The starting design was a nanobody (VHH) that had no reliably modelled position on its target, an Htaa domain-containing protein from Streptomyces. All structures and binding effects described here came from computation rather than measurement.

Target sequence: MGAEAAGTGDVTATPGTTPFTGADKGTWTAGEVVETASDKMKAAGAFLIHRATCDFTFSGTAPNGAAVSGKSTVALSATASRLRVGGERLLLNGDEAHDTFGNALKAVSTRPLRLP

Starting nanobody sequence: QVQLQESGGGLVQAGGSLRLSCAVSGITVSSAYMYWYRQAPGKQRELVAIIWGDGGKLYADSAKGRFTISRDNTKNTVYLQMDNLKPEDTAVYYCNAYTDSTDYWGQGTQVTVSS

Folding the sequences together gives this model.
């Protein structure tokens, strides 16, 4: 009947497994997860968060051996909750976003505050 | 044997005020996450306000600035003060407690706001 509200530190970034355009081999690396937090609402010691972004960087090679690099930004927004606070929804446990390369952000929360 | 009993609903003219009460037995309100929800006919139930633990509070945007959640730990009772009521506030208002991975619900109290 709802899900746990996510707070600062609850967003996990997972690098994808599909190479950047033009590459057939390589790896993605997650950058820093940047969370947009409420300035006033806390649960279990953390401010509740509305959204997160993460830049992923790729390093690999094309079939001919040429170096390939790239970037992709994943943006996570609240899609499950209908609740708005300050005009914006809050992230819940299980909210996730992916890009076409499989780079992902997921909110993972066990905080006891449940929101619809 | 947890029980939640809402009271204080009724008919009120727009611009008026009501105070809802939720008397709780079987659990301690200061140890639970305490919610007010409302449901208008034909609509999904929506959150109004939450109070928890150390006095943390959260209001849905529809309630912000007009409604105030509070509790009295000595009476084990949660309140919703509703001011400047509008016809769109007409709904059944439910008290809900969440503790020990369990939800508890009251029976609801009807609030009707006439123009």
């Amino acid at each position: 009947m709802g899900a746990e509200a996510a707070g600062t530190g609850d967003v996990t970034a997972t690098p994808g497994t599909t190479p950047f355009t033009g590459a057939d081999k390589g790896t993605w690396t997650a950058g820093e997860v940047v969370e947009t937090a409420s300035d006033k609402m806390k649960a279990a010691g953390a401010f509740l968060i509305h959204r997160a972004t993460c830049d992923f960087t790729f390093s690999g090679t094309a079939p001919n051996g040429a170096a390939v690099s790239g970037k992709s930004t994943v943006a996570l927004s609240a899609t499950a909750s209908r609740l708005r606070v300050g005009g914006e929804r809050l992230l819940l446990n299980g909210d996730e976003a992916h890009d076409t390369f499989g780079n992902a952000l997921k909110a993972v929360s066990t905080r006891p505050l449940r929101l619809p | 044997q947890v029980q939640l009993q809402e009271s204080g609903g009724g008919l009120v003219q727009a611009g008026g005020s009501l105070r809802l009460s939720c008397a709780v037995s079987g659990i301690t309100v200061s140890s639970a996450y305490m919610y007010w929800y409302r449901q208008a006919p034909g609509k999904q139930r929506e959150l109004v306000a939450i109070i928890w633990g150390d006095g943390g509070k959260l209001y849905a945007d529809s309630a912000k600035g007009r409604f105030t959640i509070s509790r009295d730990n000595t009476k084990n009772t949660v309140y919703l003060q509703m001011d400047n009521l509008k016809p769109e506030d007409t709904a059944v208002y439910y008290c809900n407690a969440y503790t020990d991975s369990t939800d508890y619900w009251g029976q609801g109290t009807q609030v009707t706001v006439s123009s």

Residues were numbered sequentially along each chain, without an antibody numbering scheme. Each round introduced several nanobody substitutions together into the parent, meaning the best design up to that point, so an outcome belonged to the whole set. CDR1, CDR2 and CDR3 denote the nanobody's complementarity-determining regions.

In round 1, p.Tyr35Glu in CDR1 with p.Leu58Val in CDR2 was a predicted loss for binding. An aromatic ring gave way to a carboxylate, and leucine to a shorter, β-branched side chain. Both changes reduced the nonpolar surface available for burial, but neither parent nor variant could be placed well enough to assign contacts.

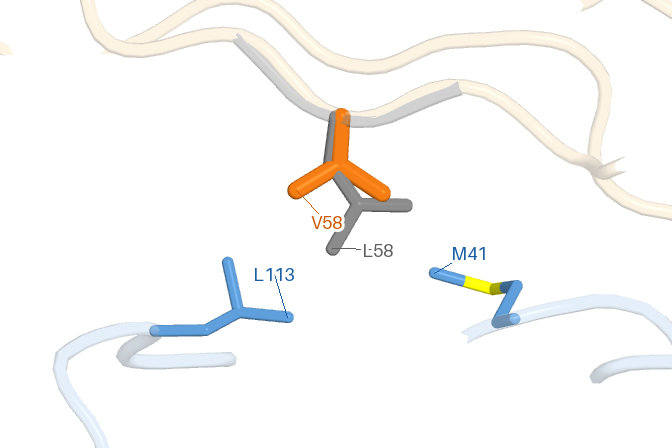
The p.Leu58Val site near target Met41 and Leu113, with the parent overlaid on the variant's pose, the old side chain in gray, the new one in orange and target residues in blue. Each close-up shows one of several predicted models, with close polar atoms joined by dashes; the text goes by what most predictions agree on, which may be fewer bonds.

With p.Tyr35Leu, p.Ile50Val and p.Leu58Tyr in round 2, affinity for the target was expected to decrease. The set removed a phenol ring from CDR1, added one to CDR2 and trimmed a carbon from position 50, also in CDR2. The binding geometry remained uncertain, leaving the decrease unexplained.

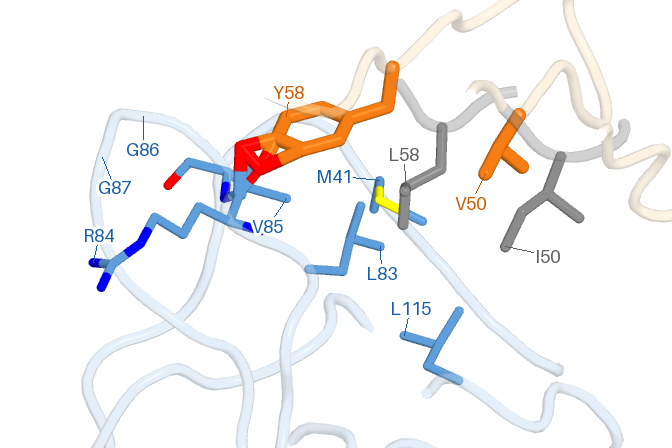
Substitutions p.Leu58Tyr and p.Ile50Val with target Met41, Leu83 to Gly87 and Leu115.

Relative to the parent, p.Tyr35Trp and p.Ile50Trp in round 3 made the nanobody a poorer predicted binder. Two indole rings offered more hydrophobic surface but also needed more room. Crowding was a possible cause, although no dependable complex was available to check it.

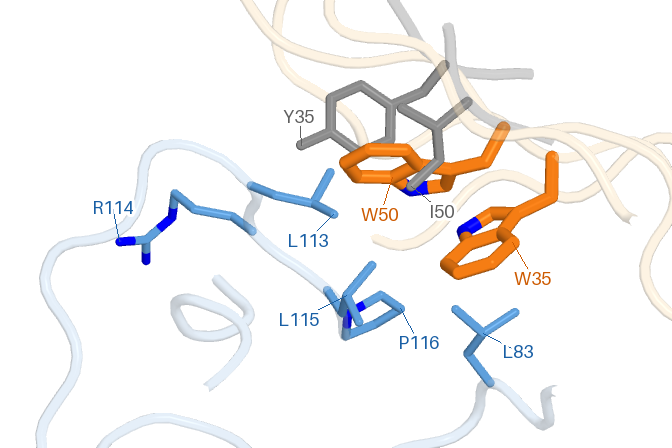
Substitutions p.Ile50Trp and p.Tyr35Trp with target Leu83 and Leu113 to Pro116.

In round 4, p.Tyr33Trp with p.Ile50Thr was a computed loss for binding. The first enlarged a CDR1 ring, while the second kept the β-branch at position 50 but made the side chain smaller and polar. Neither residue could be assigned a partner on the target.

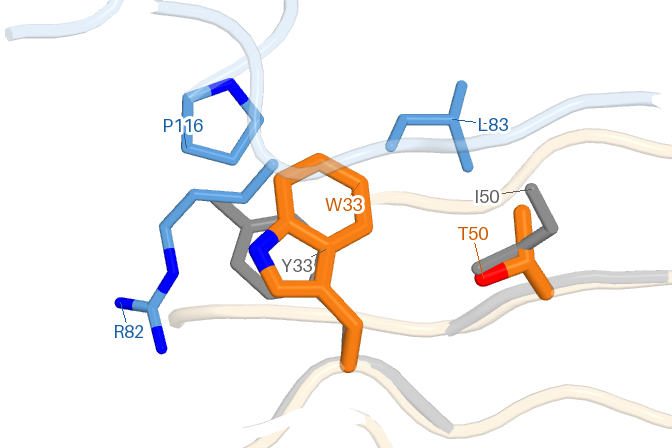
Substitutions p.Tyr33Trp and p.Ile50Thr near target Arg82, Leu83 and Pro116, with the parent overlaid on the variant's pose.

After p.Tyr33Asn and p.Leu58Phe in round 5, affinity was predicted to fall. A short polar amide replaced the ring at position 33, and a flat, rigid ring replaced the aliphatic chain at 58. The nanobody's orientation on the target stayed unresolved.

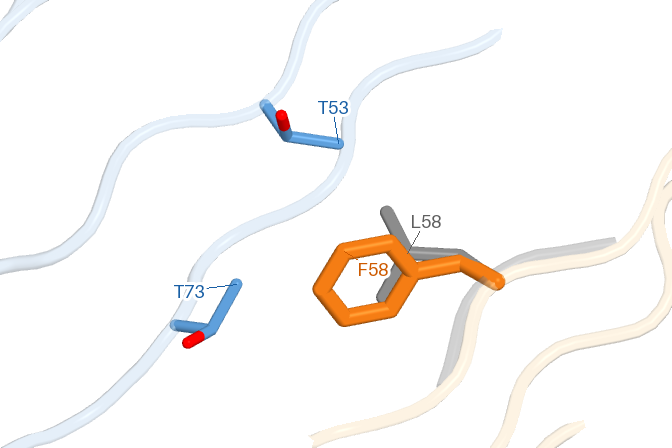
The p.Leu58Phe site near target Thr53 and Thr73, with the parent superposed on the variant.

Compared with the parent, p.Trp52Phe, p.Leu58Phe and p.Tyr59Asp in round 6 gave a weaker modelled binder. CDR2 lost the indole's hydrogen-bond donor, gained bulk at position 58 and acquired a negative charge at 59. Without a trustworthy placement, these effects could not be tied to the interface.

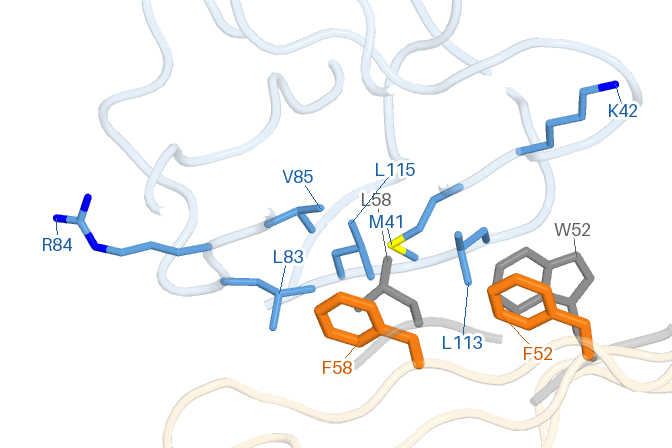
Substitutions p.Leu58Phe and p.Trp52Phe with target Met41, Lys42, Leu83 to Val85, Leu113 and Leu115.

In round 7, the combination of p.Tyr35Phe, p.Ile50Trp and p.Leu58Gly was a predicted loss for binding. It removed the hydroxyl at position 35, enlarged residue 50 and deleted the side chain at 58. Glycine may also have loosened the backbone, though the complex was too uncertain to show a cause.

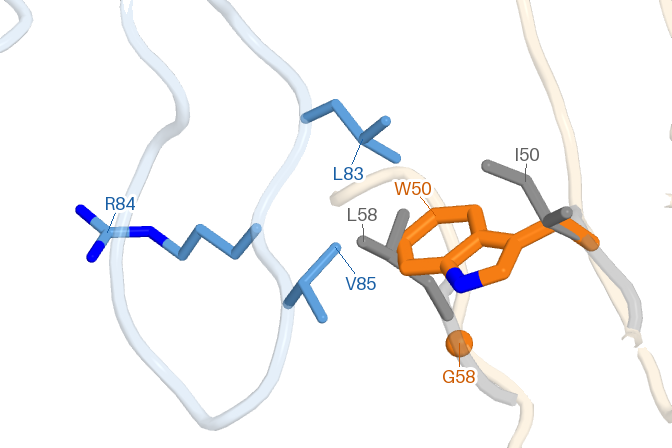
Substitutions p.Ile50Trp and p.Leu58Gly near target Leu83, Arg84 and Val85, with the parent superposed on the variant.

With p.Leu58Trp and p.Tyr59Trp in round 8, affinity was expected to decrease. The adjacent tryptophans added considerable aromatic surface to CDR2, yet no definite binding mode emerged. This suggested that bulk alone was insufficient to anchor this stretch.

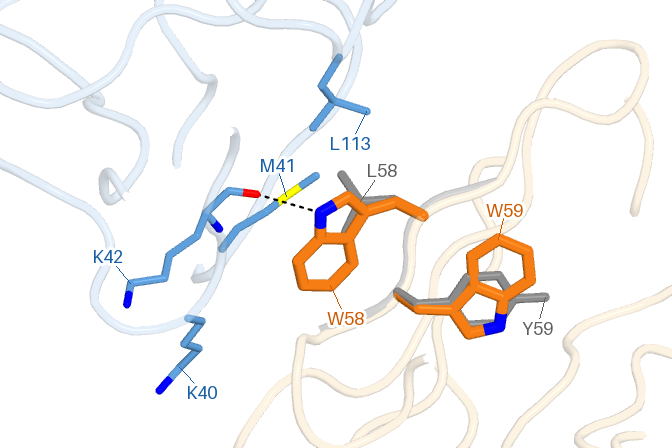
Substitutions p.Leu58Trp and p.Tyr59Trp near target Lys40, Met41, Lys42 and Leu113, with the parent overlaid on the variant's pose.

Relative to the parent, p.Ile50Phe and p.Leu58Tyr in round 9 made the nanobody a poorer computed binder. Both branched aliphatic side chains became aromatic. Since both positions stayed largely hydrophobic, size or shape may have mattered, but no contacts could be established.

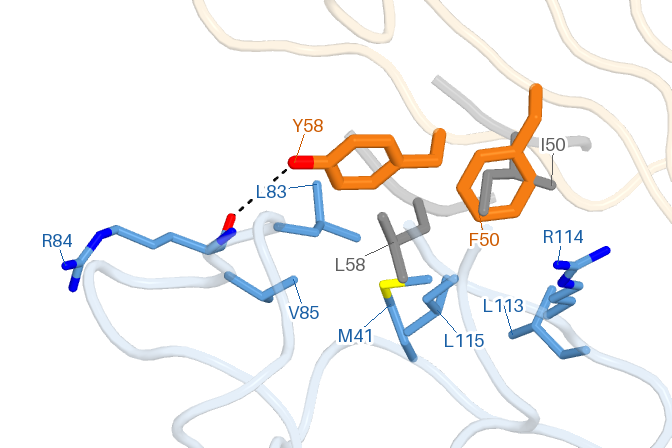
Substitutions p.Leu58Tyr and p.Ile50Phe with target Met41, Leu83 to Val85 and Leu113 to Leu115.

In round 10, p.Leu58Pro with p.Tyr98His was a modelled loss for binding. Proline restricted the CDR2 backbone and removed an amide hydrogen, while histidine put a smaller, more polar ring into CDR3. The variant again lacked a well-defined position on the target.

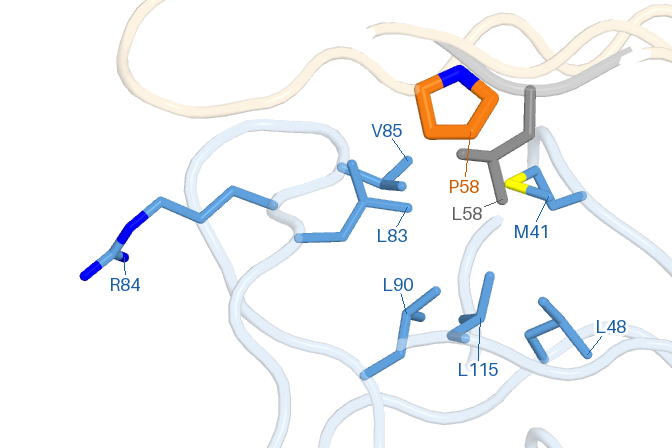
The p.Leu58Pro site with target Met41, Leu48, Leu83 to Val85, Leu90 and Leu115.

Following p.Tyr35Gln, p.Tyr59Val and p.Tyr98Asp in round 11, affinity was predicted to drop. Each CDR gave up a tyrosine, for an amide, a small hydrophobic group and a carboxylate, respectively. Lost packing surface was a plausible reason, although no reliable structure supported it.

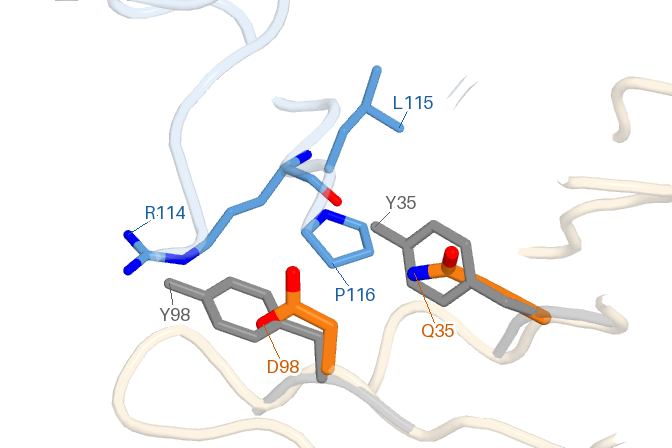
Substitutions p.Tyr98Asp and p.Tyr35Gln near target Arg114, Leu115 and Pro116, with the parent superposed on the variant.

Against the parent, p.Tyr33Trp, p.Tyr59Trp and p.Tyr98Met in round 12 produced a weaker predicted binder. Exchanging three phenols for two indoles and a flexible thioether made the surface more hydrophobic without settling where it met the target. The starting design therefore remained the parent.

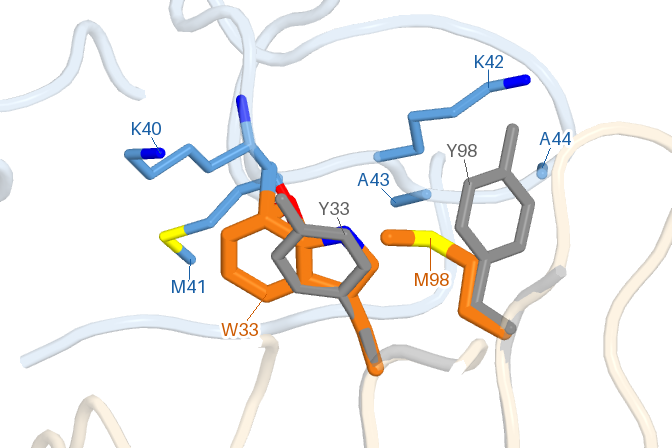
Substitutions p.Tyr98Met and p.Tyr33Trp near target Lys40 to Ala44, with the parent overlaid on the variant's pose.

In round 13, p.Gly56Met with p.Tyr98Phe was a predicted gain for binding. Unlike its parent, this variant could be placed on the target, with Met56 in CDR2 resting against target Lys42 and Phe98 in CDR3 against target Arg114. Lysine and arginine carry their charges on long aliphatic stems, which probably offered suitable surfaces for a thioether and a phenyl ring. The two contributions could not be separated, and both substitutions were carried forward.

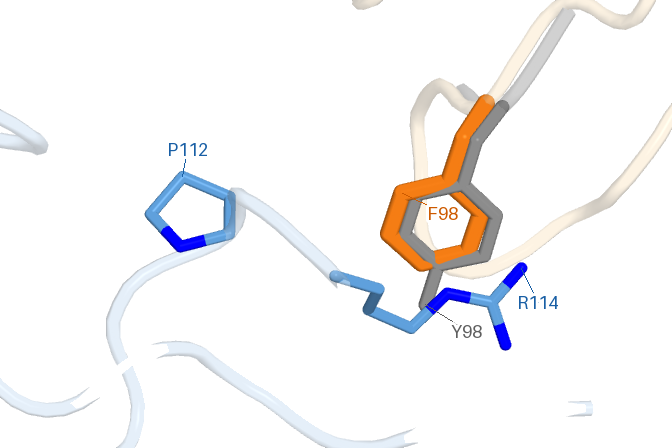
The p.Tyr98Phe site with target Pro112 and Arg114.

With p.Trp52Asp, p.Phe98Asn and p.Ser101Arg in round 14, affinity was expected to increase. Trp52 had hydrogen-bonded to the backbone of target Lys42 and lain against Lys42 and Leu113, whereas the smaller Asp52 contacted target Met41. Asn98 only grazed target Pro112 and Arg114, giving up the packing made by Phe98. Ser101 had had no consistent partner, but the longer Arg101 reached the backbone of target Thr110 with a hydrogen bond.

Elsewhere, nanobody Ile50 gained packing against target Met41, framework Gln44 hydrogen-bonded to target Arg82, and framework Asp61 formed a main-chain hydrogen bond with the backbone of target Arg84. Removing two large rings may have let the nanobody settle differently, trading local contacts for more widely spread ones. All three substitutions entered the parent.

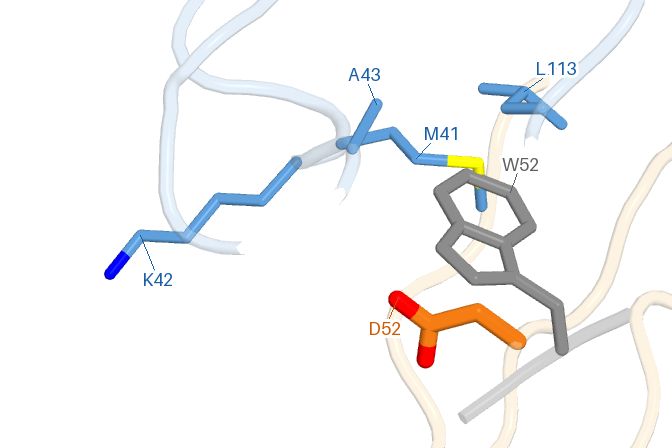
The p.Trp52Asp site with target Met41, Lys42, Ala43 and Leu113.

Relative to this parent, p.Tyr33Asn and p.Tyr35Arg in round 15 made the nanobody a far poorer predicted binder. Tyr33 had lain against target Pro112 and Leu113, while Tyr35 had contacted target Leu113 and hydrogen-bonded to the Arg114 backbone. The variant could no longer be positioned reliably. A short amide and a charged guanidinium were probably poor replacements for rings covering this nonpolar patch, and neither was kept.

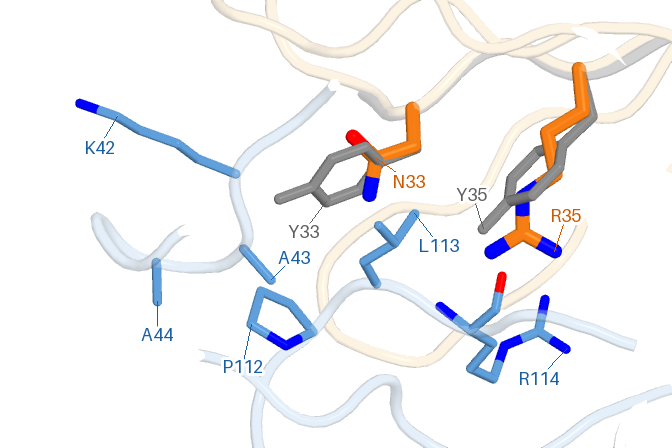
Substitutions p.Tyr33Asn and p.Tyr35Arg near target Lys42 to Ala44 and Pro112 to Arg114, with the variant overlaid on the parent's pose.

In round 16, the set of p.Asp54Glu, p.Thr99Ser and p.Asp103Phe was a computed gain for binding. Positions 54 and 99 made no persistent target contact before or after their conservative changes. In CDR3, Asp103 had only brushed target Met1, whereas Phe103 packed against target Arg114, whose stem and flat guanidinium can both accommodate an aromatic ring.

Nanobody Asn98 also gained a hydrogen bond to the backbone of target Pro112, and Arg101 came to rest on that proline, while Ile50 lost its contact with target Leu113. A closer fit of CDR3 to this loop was the likely explanation, although the effect of Phe103 was not isolated. All three substitutions were retained.

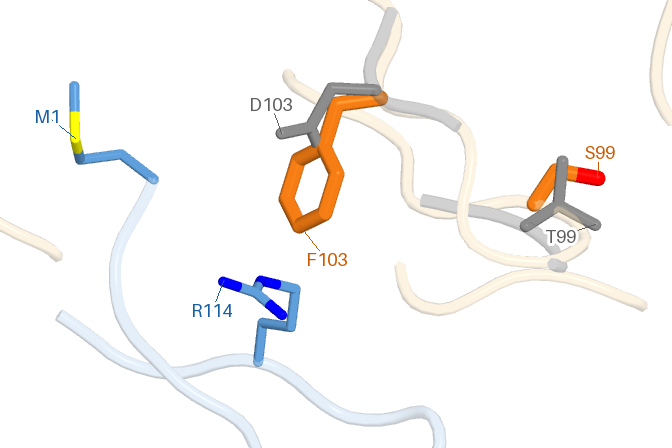
Substitutions p.Asp103Phe and p.Thr99Ser with target Met1 and Arg114.

After p.Ile50Thr, p.Asp52Glu and p.Tyr59Arg in round 17, affinity was predicted to decrease sharply. Ile50 and Asp52 had both packed against target Met41, and Tyr59 had made glancing contact with target Arg84 and Val85. No dependable binding mode remained in the variant. A hydroxyl and a longer acidic chain may have disturbed the fit around the methionine, or Arg59 may have been repelled by target Arg84. The parent was kept.

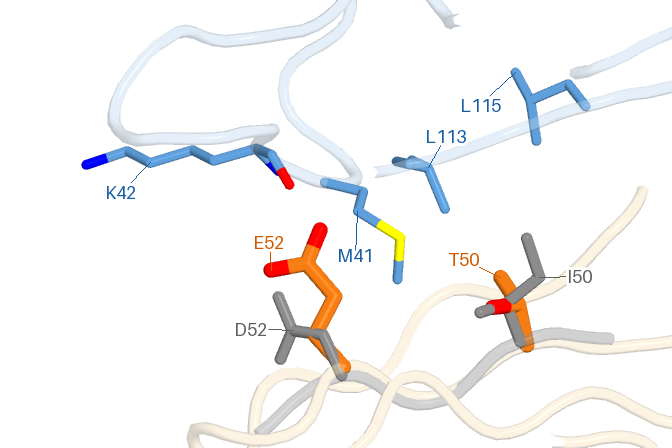
Substitutions p.Ile50Thr and p.Asp52Glu near target Met41, Lys42, Leu113 and Leu115, with the variant overlaid on the parent's pose.

Compared with the parent, p.Tyr33Phe and p.Lys57Phe in round 18 gave a poorer modelled binder. Phe33 preserved the tyrosine's contacts with target Pro112 and Leu113 but lost the one with Met41. In CDR2, Phe57 merely skimmed target Lys40 and Met41, as Lys57 had. The hydroxyl of Tyr33 may have extended its reach to the methionine, though a cost at position 57 could not be excluded. Neither substitution was carried forward.

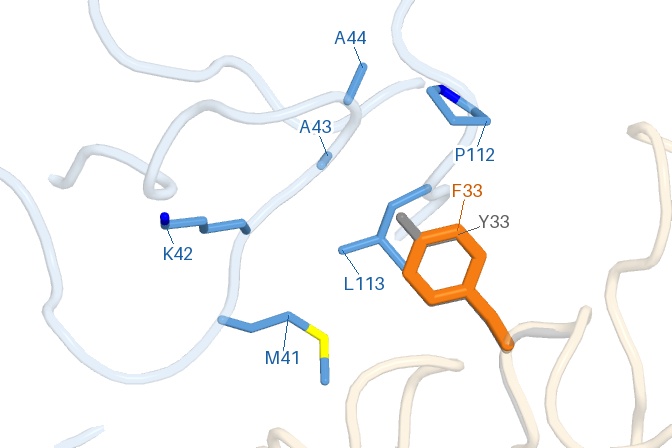
The p.Tyr33Phe site with target Met41 to Ala44, Pro112 and Leu113.

The best design overall came from round 16 and differed from the start by p.Trp52Asp, p.Asp54Glu, p.Gly56Met, p.Tyr98Asn, p.Thr99Ser, p.Ser101Arg and p.Asp103Phe. It was predicted to bind far better than the starting nanobody, and its interface was modelled with moderate confidence.

Final nanobody sequence: QVQLQESGGGLVQAGGSLRLSCAVSGITVSSAYMYWYRQAPGKQRELVAIIDGEGMKLYADSAKGRFTISRDNTKNTVYLQMDNLKPEDTAVYYCNANSDRTFYWGQGTQVTVSS

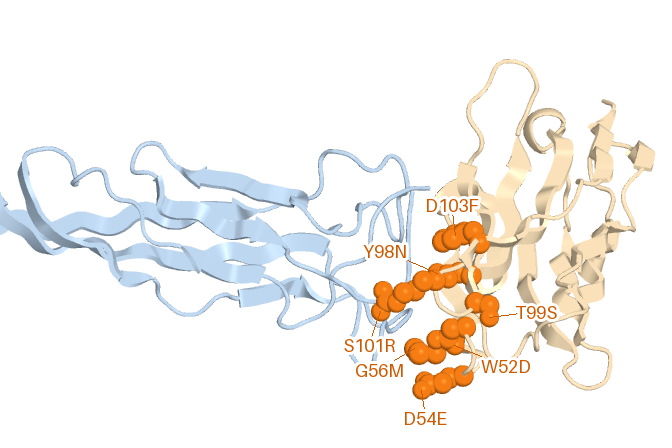
The whole final complex, with the target in pale blue, the nanobody in pale orange and side chains that differ from the start as orange spheres.

Taken together, the predictions favored a binder that covered nonpolar surfaces on three target loops and hydrogen-bonded to exposed backbone. Target Met41 was surrounded by nanobody Tyr33, Ile50, Asp52, Met56 and Leu58, suggesting a preference for medium-sized hydrophobic side chains at 50, 56 and 58 and a short one at 52. Along target Thr110 to Arg114, the favored arrangement combined rings for packing, at Tyr33 and Phe103, with side chains able to hydrogen-bond to backbone, at Tyr35, Asn98 and Arg101.

The unchanged framework largely held the remaining loop. Nanobody Gln44 hydrogen-bonded to target Arg82, Leu47 lay against target Leu83 and the nearby Pro116, and Asp61 engaged target Arg84 to Gly87. Nanobody Lys64 sat close to target Lys40, a possible repulsion that went untested.

The predictions disfavored every set that replaced Tyr33, Tyr35, Ile50, Leu58 or Tyr59, most strongly those with polar or charged replacements at 33 and 35 together, or at 50, 52 and 59 together. Because no substitution was tested alone, these preferences remained inferences. They favored keeping the CDR1 tyrosines, avoiding aromatic bulk at 50 and 58, and giving CDR3 both backbone hydrogen bonds and a ring against target Arg114.